# Designing a minibinder against a NIPSNAP family protein

The binder covers a patch of a NIPSNAP family containing protein where a helical stretch runs through a loop into a strand. This surface offers nonpolar side chains, scattered charges and exposed backbone. All structures and effects described here are computed, and none comes from a binding measurement.

Target sequence, possibly one domain of the protein: MRVFQLRTYTLKTPEAAAQYAEIWYAHITSLKAFHIQTHGVFQPLAHERQVIALVSYPENADVPALGAAYMSSDAFRADMAGFDIAMIEKVEETLLGALPASPLQ

Starting minibinder, 84 residues: GVNLEGMNADELYAVRVVLHLQVLAEESASGSADAREAREIIEEQLRIIKRAKTEEERQRIIPDLRRKIRRIRELLRRARAARQ

Here is the predicted structure of the unmutated complex.
Amino acid sequence: MRVFQLRTYTLKTPEAAAQYAEIWYAHITSLKAFHIQTHGVFQPLAHERQVIALVSYPENADVPALGAAYMSSDAFRADMAGFDIAMIEKVEETLLGALPASPLQ
Amino acid sequence: GVNLEGMNADELYAVRVVLHLQVLAEESASGSADAREAREIIEEQLRIIKRAKTEEERQRIIPDLRRKIRRIRELLRRARAARQ
Repeated sequence: MRVFQLRTYTLKTPEAAAQYAEIWYAHITSLKAFHIQTHGVFQPLAHERQVIALVSYPENADVPALGAAYMSSDAFRADMAGFDIAMIEKVEETLLGALPASPLQ
Repeated sequence: GVNLEGMNADELYAVRVVLHLQVLAEESASGSADAREAREIIEEQLRIIKRAKTEEERQRIIPDLRRKIRRIRELLRRARAARQ
């Protein structure tokens, strides 16, 4: 059973959120090398400064360690090139287990 | 443990980015004073980095960058331990 995680990023401006949303196109691909799947990337209709991603990790993953390994990778660095990290105001992470009826398992 | 003394500037920059994101996540999770202090150090460090316009200036801040990274790592460790 995979472990899911909802990641909510709050950016300082709507423009930074749009930039960060486009970075997630690259993240979808780069995360695969770490066996981290992206199930969706969203922008709340009522919140112009947020990007939300739903990801999942392999069943036995050490989630904090795998996330740190990904963020330390050359692929992550390349994805983030040209983006001002200071524009990220807040990061929220919620680990989730899929309920039996969930379409995502 | 990662050996900061052997890292070049690009490697230290990469570590700082990882720590920045980890600190933001920890502050959201716990609200701890240690996580808040770590965020403040990261923001000051970023201001210093942005002011360094030449390669010579970038090299001169490396010792301070290492010291701040060590402090941020310690603050994160304390914040996480407090959450148990």

The binder's first helix makes most of the contacts. Its V17, V18, H20 and L21 meet a nonpolar patch that includes target M71 and I85, while its L24, A25 and S28 follow target residues I88 to E93. From the second helix, binder L46 touches target A86, and binder K50 forms a salt bridge with target D84. Every swap is made in the binder, and each candidate is compared with the current lead, initially the starting design.

1. With L24→R and A25→M, the binder is predicted to bind far worse. In the current lead, L24 rests on target I88, E89 and V91, and A25 on target V91 and E93. The candidate has no reliable binding position, perhaps because added charge and bulk fit poorly against the strand.

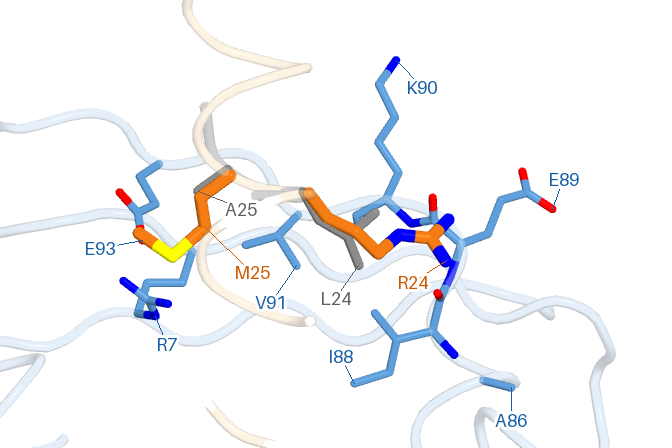
L24→R and A25→M overlaid on the earlier pose near target I88, V91 and E93, with old side chains gray, new ones orange and target residues blue. Here and below, any dashes link polar atoms that lie close in one sampled model; the description keeps to bonds found in a majority of the models.

2. A25→Y alone is predicted to be strongly deleterious. Alanine's methyl group fits against target V91 and E93, whereas tyrosine leaves the binder without a dependable placement. A large, rigid ring probably has too little room here.

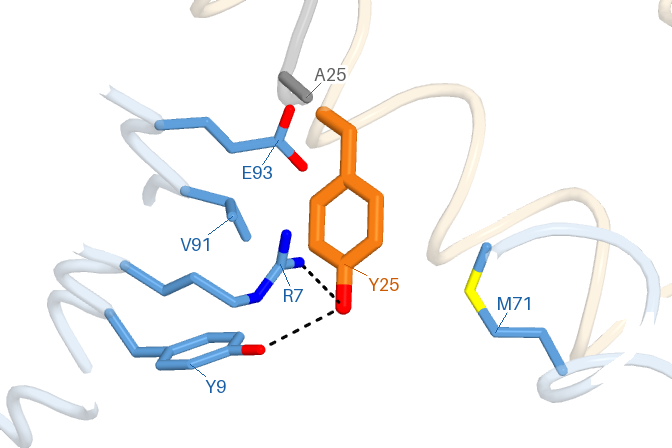
A25→Y beside target R7, Y9, V91 and E93.

3. The candidate carrying A14→L and L24→Y is expected to be a much weaker binder. A14 only grazes target R77, while L24 is well inside the interface. No convincing complex emerges. Crowding of the target strand by tyrosine is plausible, though the swaps cannot be separated.

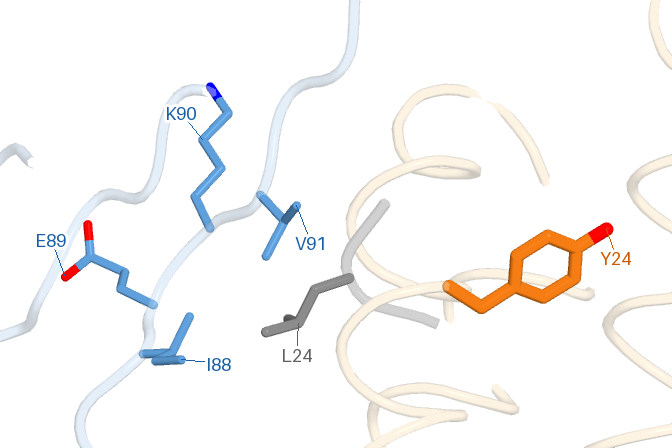
L24→Y overlaid on the earlier pose near target I88 through V91.

4. Combining L24→I with A25→K is predicted to be roughly neutral, so the current lead stays. I24 keeps target I88 but trades E89 and V91 for K90. K25 retains alanine's contacts and forms a salt bridge with target E93, yet approaches the positive target R7. Attraction and repulsion may cancel. Evidently position 25 can accommodate a long, flexible chain in this setting.

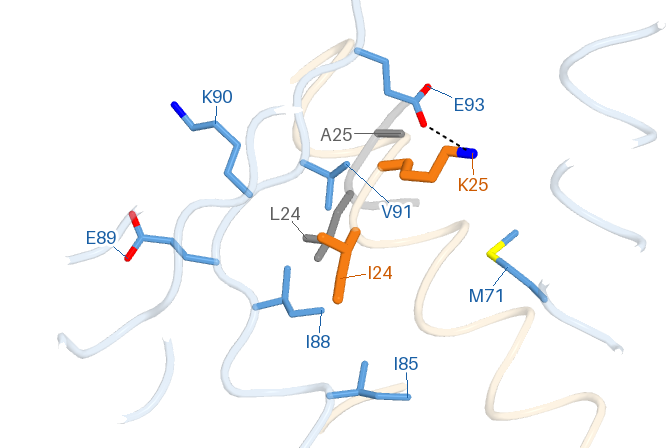
L24→I and A25→K near target I88, K90, V91 and E93.

5. L21→A together with A25→Q is predicted to diminish binding sharply. L21 reaches target M71, F76, I85 and I88, at the heart of the nonpolar patch. The candidate cannot be placed with confidence. Alanine would likely leave a cavity, although glutamine may share the blame.

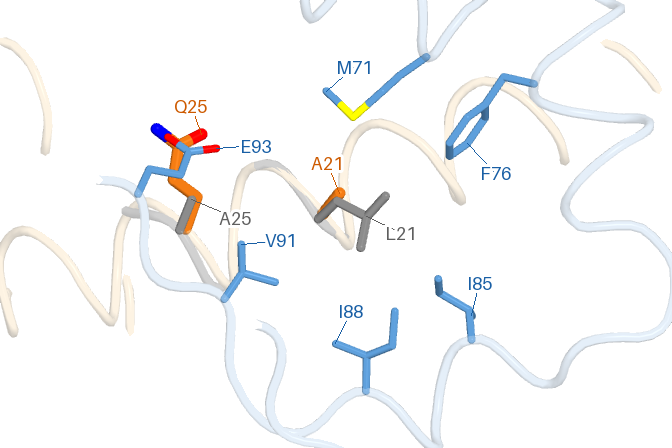
L21→A and A25→Q overlaid on the earlier pose near target M71, F76, I85 and V91.

6. A much weaker binder is expected from H20→R and Q59→E. The binder shifts to a different pose, where R20 has left histidine's partner, target I85, to touch target A81 near the like charge of target R77. Arginine seems ill suited to the original nonpolar site. Position 59, in the third helix, makes no lasting target contact either way.

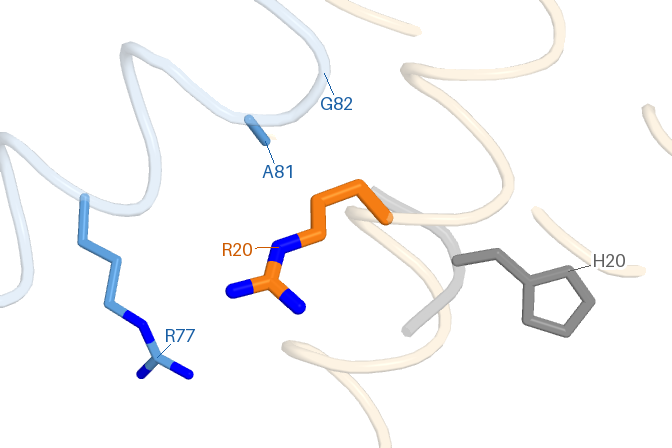
H20→R near target R77, A81 and G82, with the old binder overlaid on the new pose.

7. The swaps L24→K and S28→G are predicted to be highly deleterious. Binder S28 normally hydrogen-bonds to the backbone of target V91 and lies against target E92. Glycine removes the hydroxyl and tends to destabilize helices, while lysine puts charge where leucine packed. Either could explain why no clear binding mode remains.

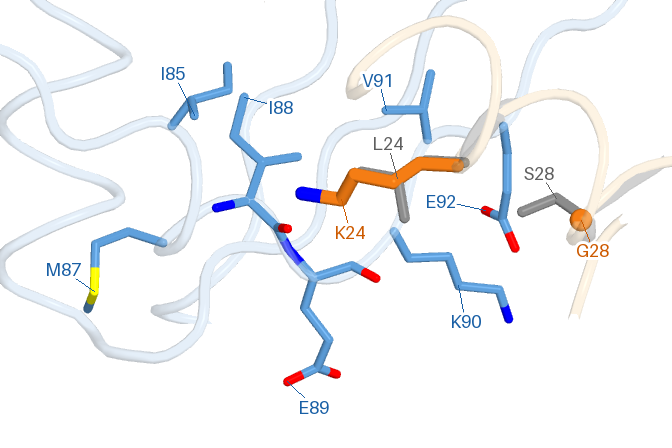
L24→K and S28→G overlaid on the earlier pose near target I88 through E92.

8. Given V18→N and K50→E, the binder is predicted to bind worse. N18 keeps valine's contact with target M71 and adds a hydrogen bond to the backbone of target A68. E50, however, loses the salt bridge to target D84, and binder S28 slips off target E92. Placing an acid near D84, or a polar group against M71, may outweigh the new bond.

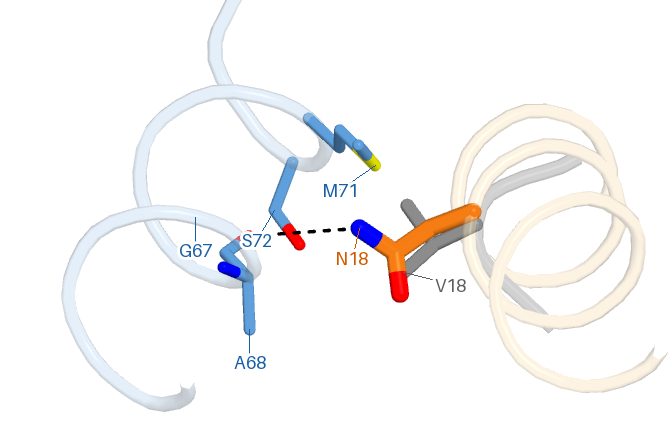
V18→N beside target A68, M71 and S72.

9. Pairing V17→M with S28→L is predicted to diminish binding greatly. The compact V17 sits on target I85, and S28 bonds to the target backbone, which leucine's side chain cannot do. Both replacements are larger and may overfill their sites, but the complex is too uncertain to tell.

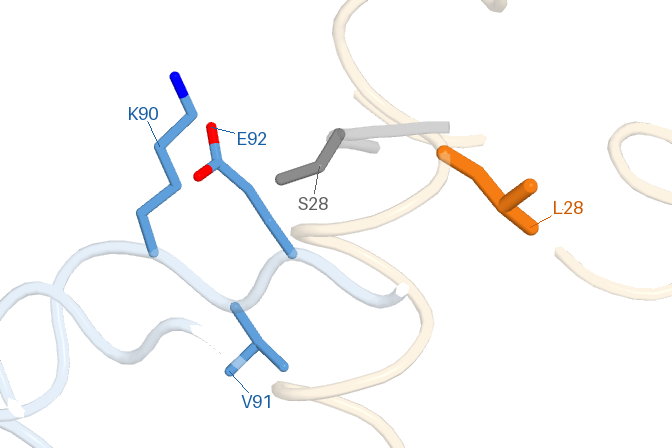
S28→L overlaid on the earlier pose near target K90, V91 and E92.

10. L46→F is predicted to boost binding, and this candidate becomes the current lead. Leucine touches only target A86, whereas phenylalanine also covers target I85. Binder H20 gains hydrogen bonds to the backbone of target I85 and I88, and binder L24 reaches target K90. The broader ring appears to seat the binder more snugly on this part of the target.

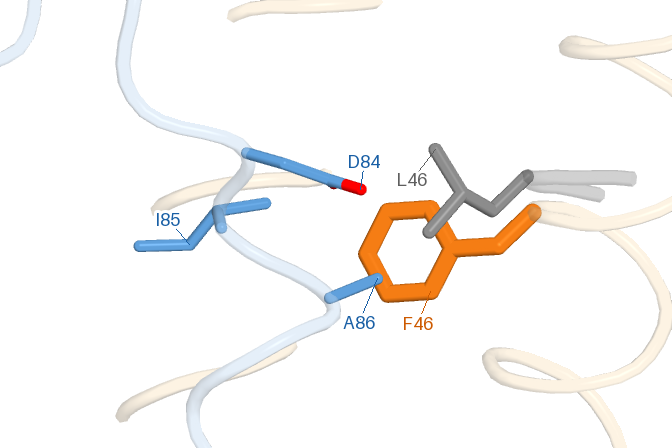
L46→F beside target D84, I85 and A86.

11. Built on that lead, the candidate with H20→T and S28→E is predicted to bind far worse. It finds no trustworthy position on the target. Threonine is probably too short to reproduce histidine's contacts around target I85, and glutamate replaces the bonding hydroxyl with a negative charge next to target E92.

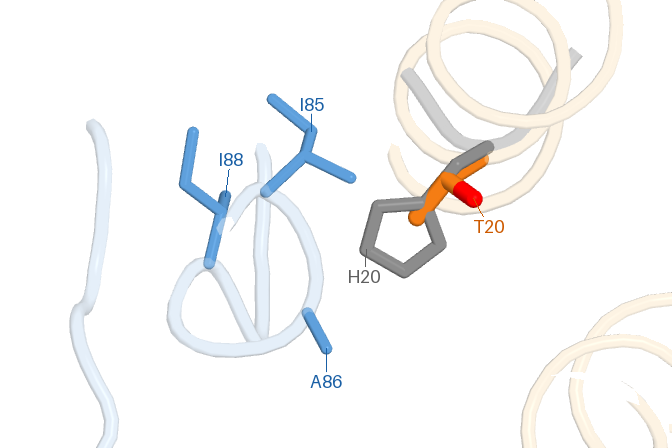
H20→T overlaid on the earlier pose near target I85, A86 and I88.

12. H20→I with K50→H is predicted to bind about as well as the current lead, which is retained. I20 still touches target I85 but has no hydrogen bonds to replace histidine's, and H50 gives up the salt bridge to target D84. Neither polar interaction therefore seems essential, though the contacts do not show what compensates.

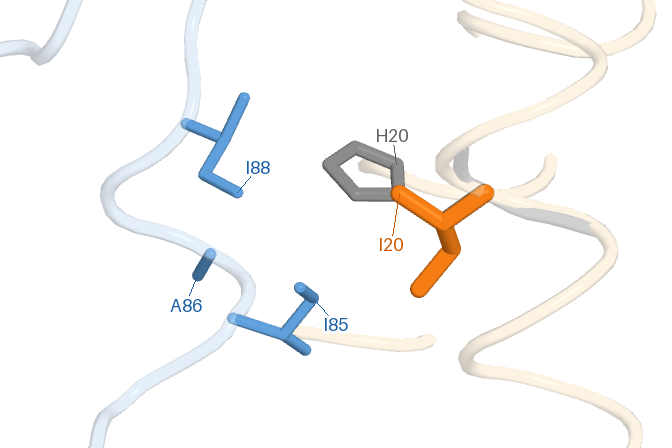
H20→I beside target I85, A86 and I88.

13. A25→H and F46→V together are predicted to be severely deleterious. The binder's position becomes unreliable. Histidine puts a ring against target V91 and E93, as tyrosine did in candidate 2, and valine probably cannot span target I85 and A86 as phenylalanine does.

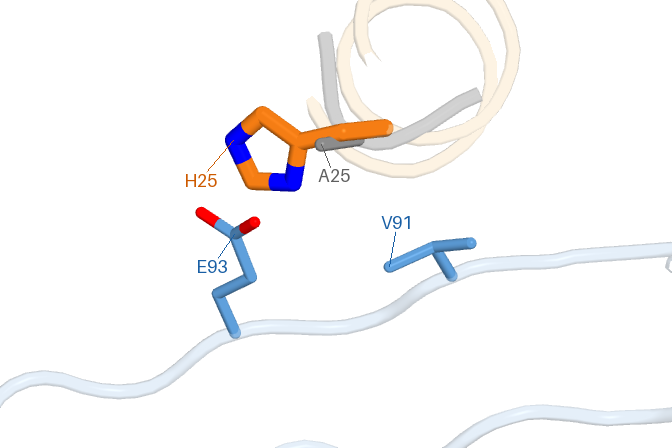
A25→H beside target V91 and E93.

14. The combination of A25→K and S28→N is expected to give a far weaker binder. No credible complex results. Because K25 was tolerated in candidate 4, albeit with different neighbors, suspicion falls on asparagine, which may not match serine's geometry at the backbone of target V91.

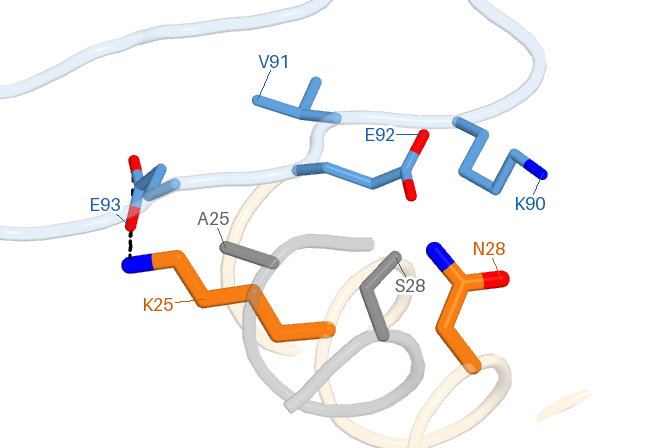
A25→K and S28→N near target K90 through E93.

15. With F46→L and A82→R, the candidate is predicted to bind worse. Restoring leucine removes the contact with target I85, along with binder H20's backbone hydrogen bonds and binder L24's contact with target K90. Position 82 stays clear of the target, so this looks like candidate 10 in reverse.

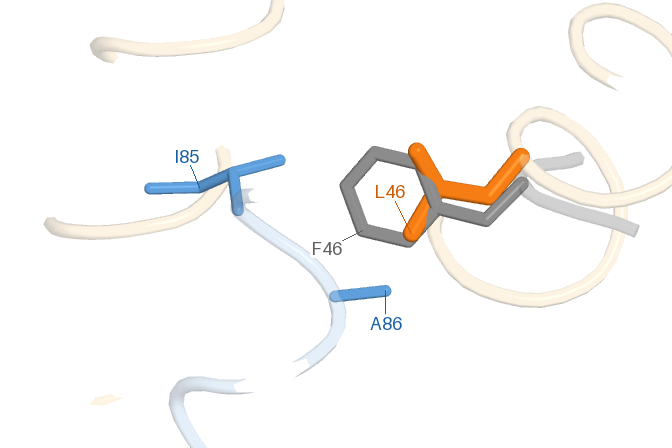
F46→L beside target I85 and A86.

16. Introducing V17→N and L21→S is predicted to diminish binding drastically. Both original side chains lie on target I85, and L21 also covers target M71, F76 and I88. Polar replacements would shield this greasy surface poorly, which may be why the binder has no well-defined placement.

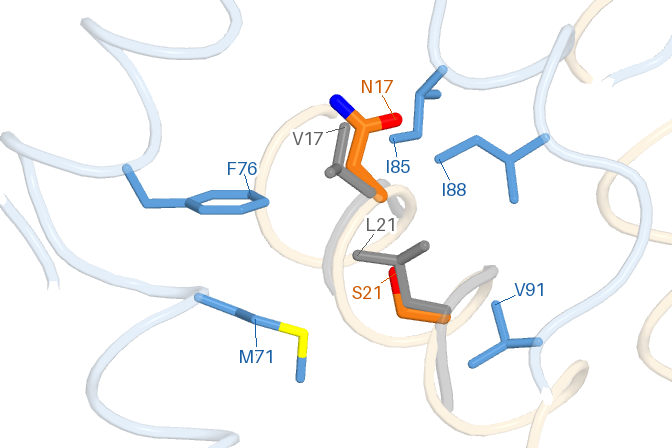
V17→N and L21→S overlaid on the earlier pose near target M71, F76, I85 and I88.

17. H20→F with R66→I is predicted to be beneficial, and both swaps pass into the current lead. F20 forgoes histidine's hydrogen bonds but packs against target A86 as well as I85. Binder V18 gains target S72, while binder L21 and L24 lose target I88 and K90, respectively. Position 66 has no persistent target contact, so aromatic packing is the likelier cause, although neither swap is tested alone.

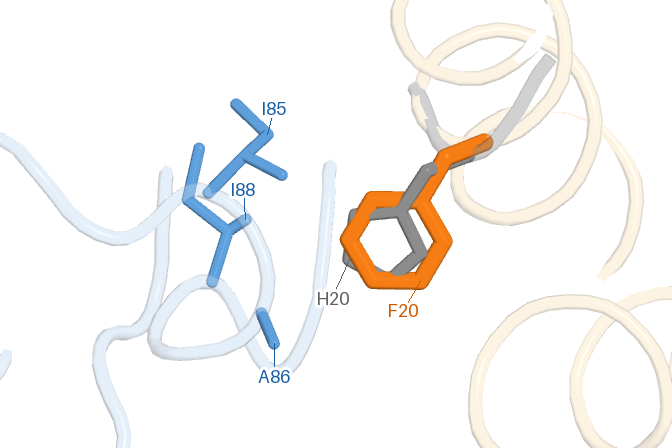
H20→F beside target I85, A86 and I88.

18. The binder bearing V17→L and Q22→V is predicted to bind much worse. L17 still lies on target I85, and position 22 merely goes from brushing target A68 to brushing target M71. Binder R39 even gains a hydrogen bond to the backbone of target E89. These contacts do not explain so large a decline.

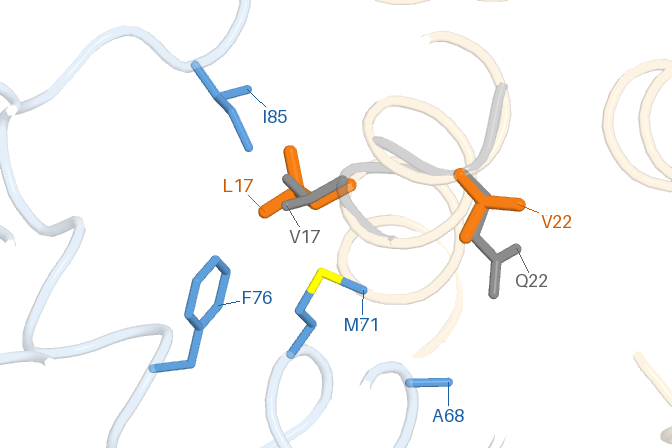
V17→L and Q22→V near target A68, M71, F76 and I85.

19. F20→M alone is expected to make a weaker binder, so phenylalanine stays. The ring rests firmly on target I85 and A86, whereas methionine only skims them and target I88. Nonpolar character alone seems insufficient, and shape probably matters too.

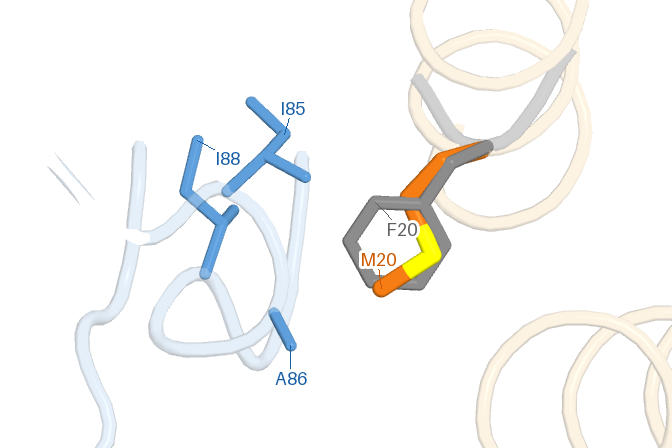
F20→M beside target I85, A86 and I88.

The best design overall is candidate 17, carrying L46→F, H20→F and R66→I. It is predicted to bind far better than the starting design, with a confidently modelled interface.

Its sequence: GVNLEGMNADELYAVRVVLFLQVLAEESASGSADAREAREIIEEQFRIIKRAKTEEERQRIIPDLIRKIRRIRELLRRARAARQ

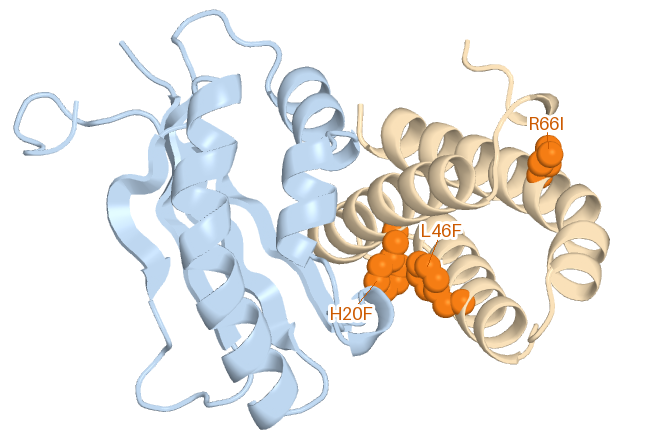
The whole final complex, with the target pale blue, the binder pale orange and side chains that differ from the start as orange spheres.

The predictions favor a binder that covers target I85 and A86 with aromatic rings, supplied by phenylalanines at positions 20 and 46. Beside them, they favor keeping binder V17 on target I85, V18 on target A68, M71 and S72, and L21 on target M71 and I85. Along the target strand, the preferred arrangement is leucine at binder position 24 against I88, E89 and V91, alanine at 25 against V91 and E93, and serine at 28 bonding to the V91 backbone. Binder K50 pairs with target D84, though that bridge appears dispensable.

The clearest things to avoid are tyrosine at binder position 25 and methionine in place of F20. Paired swaps also caution against small or polar residues at 21, any replacement of V17 or S28, charged or aromatic residues at 24, arginine or threonine at 20, smaller side chains at 46 and an acid at 50. Overall, the predictions favor close nonpolar packing around target I85, with a small hydrogen-bonding side chain at the strand.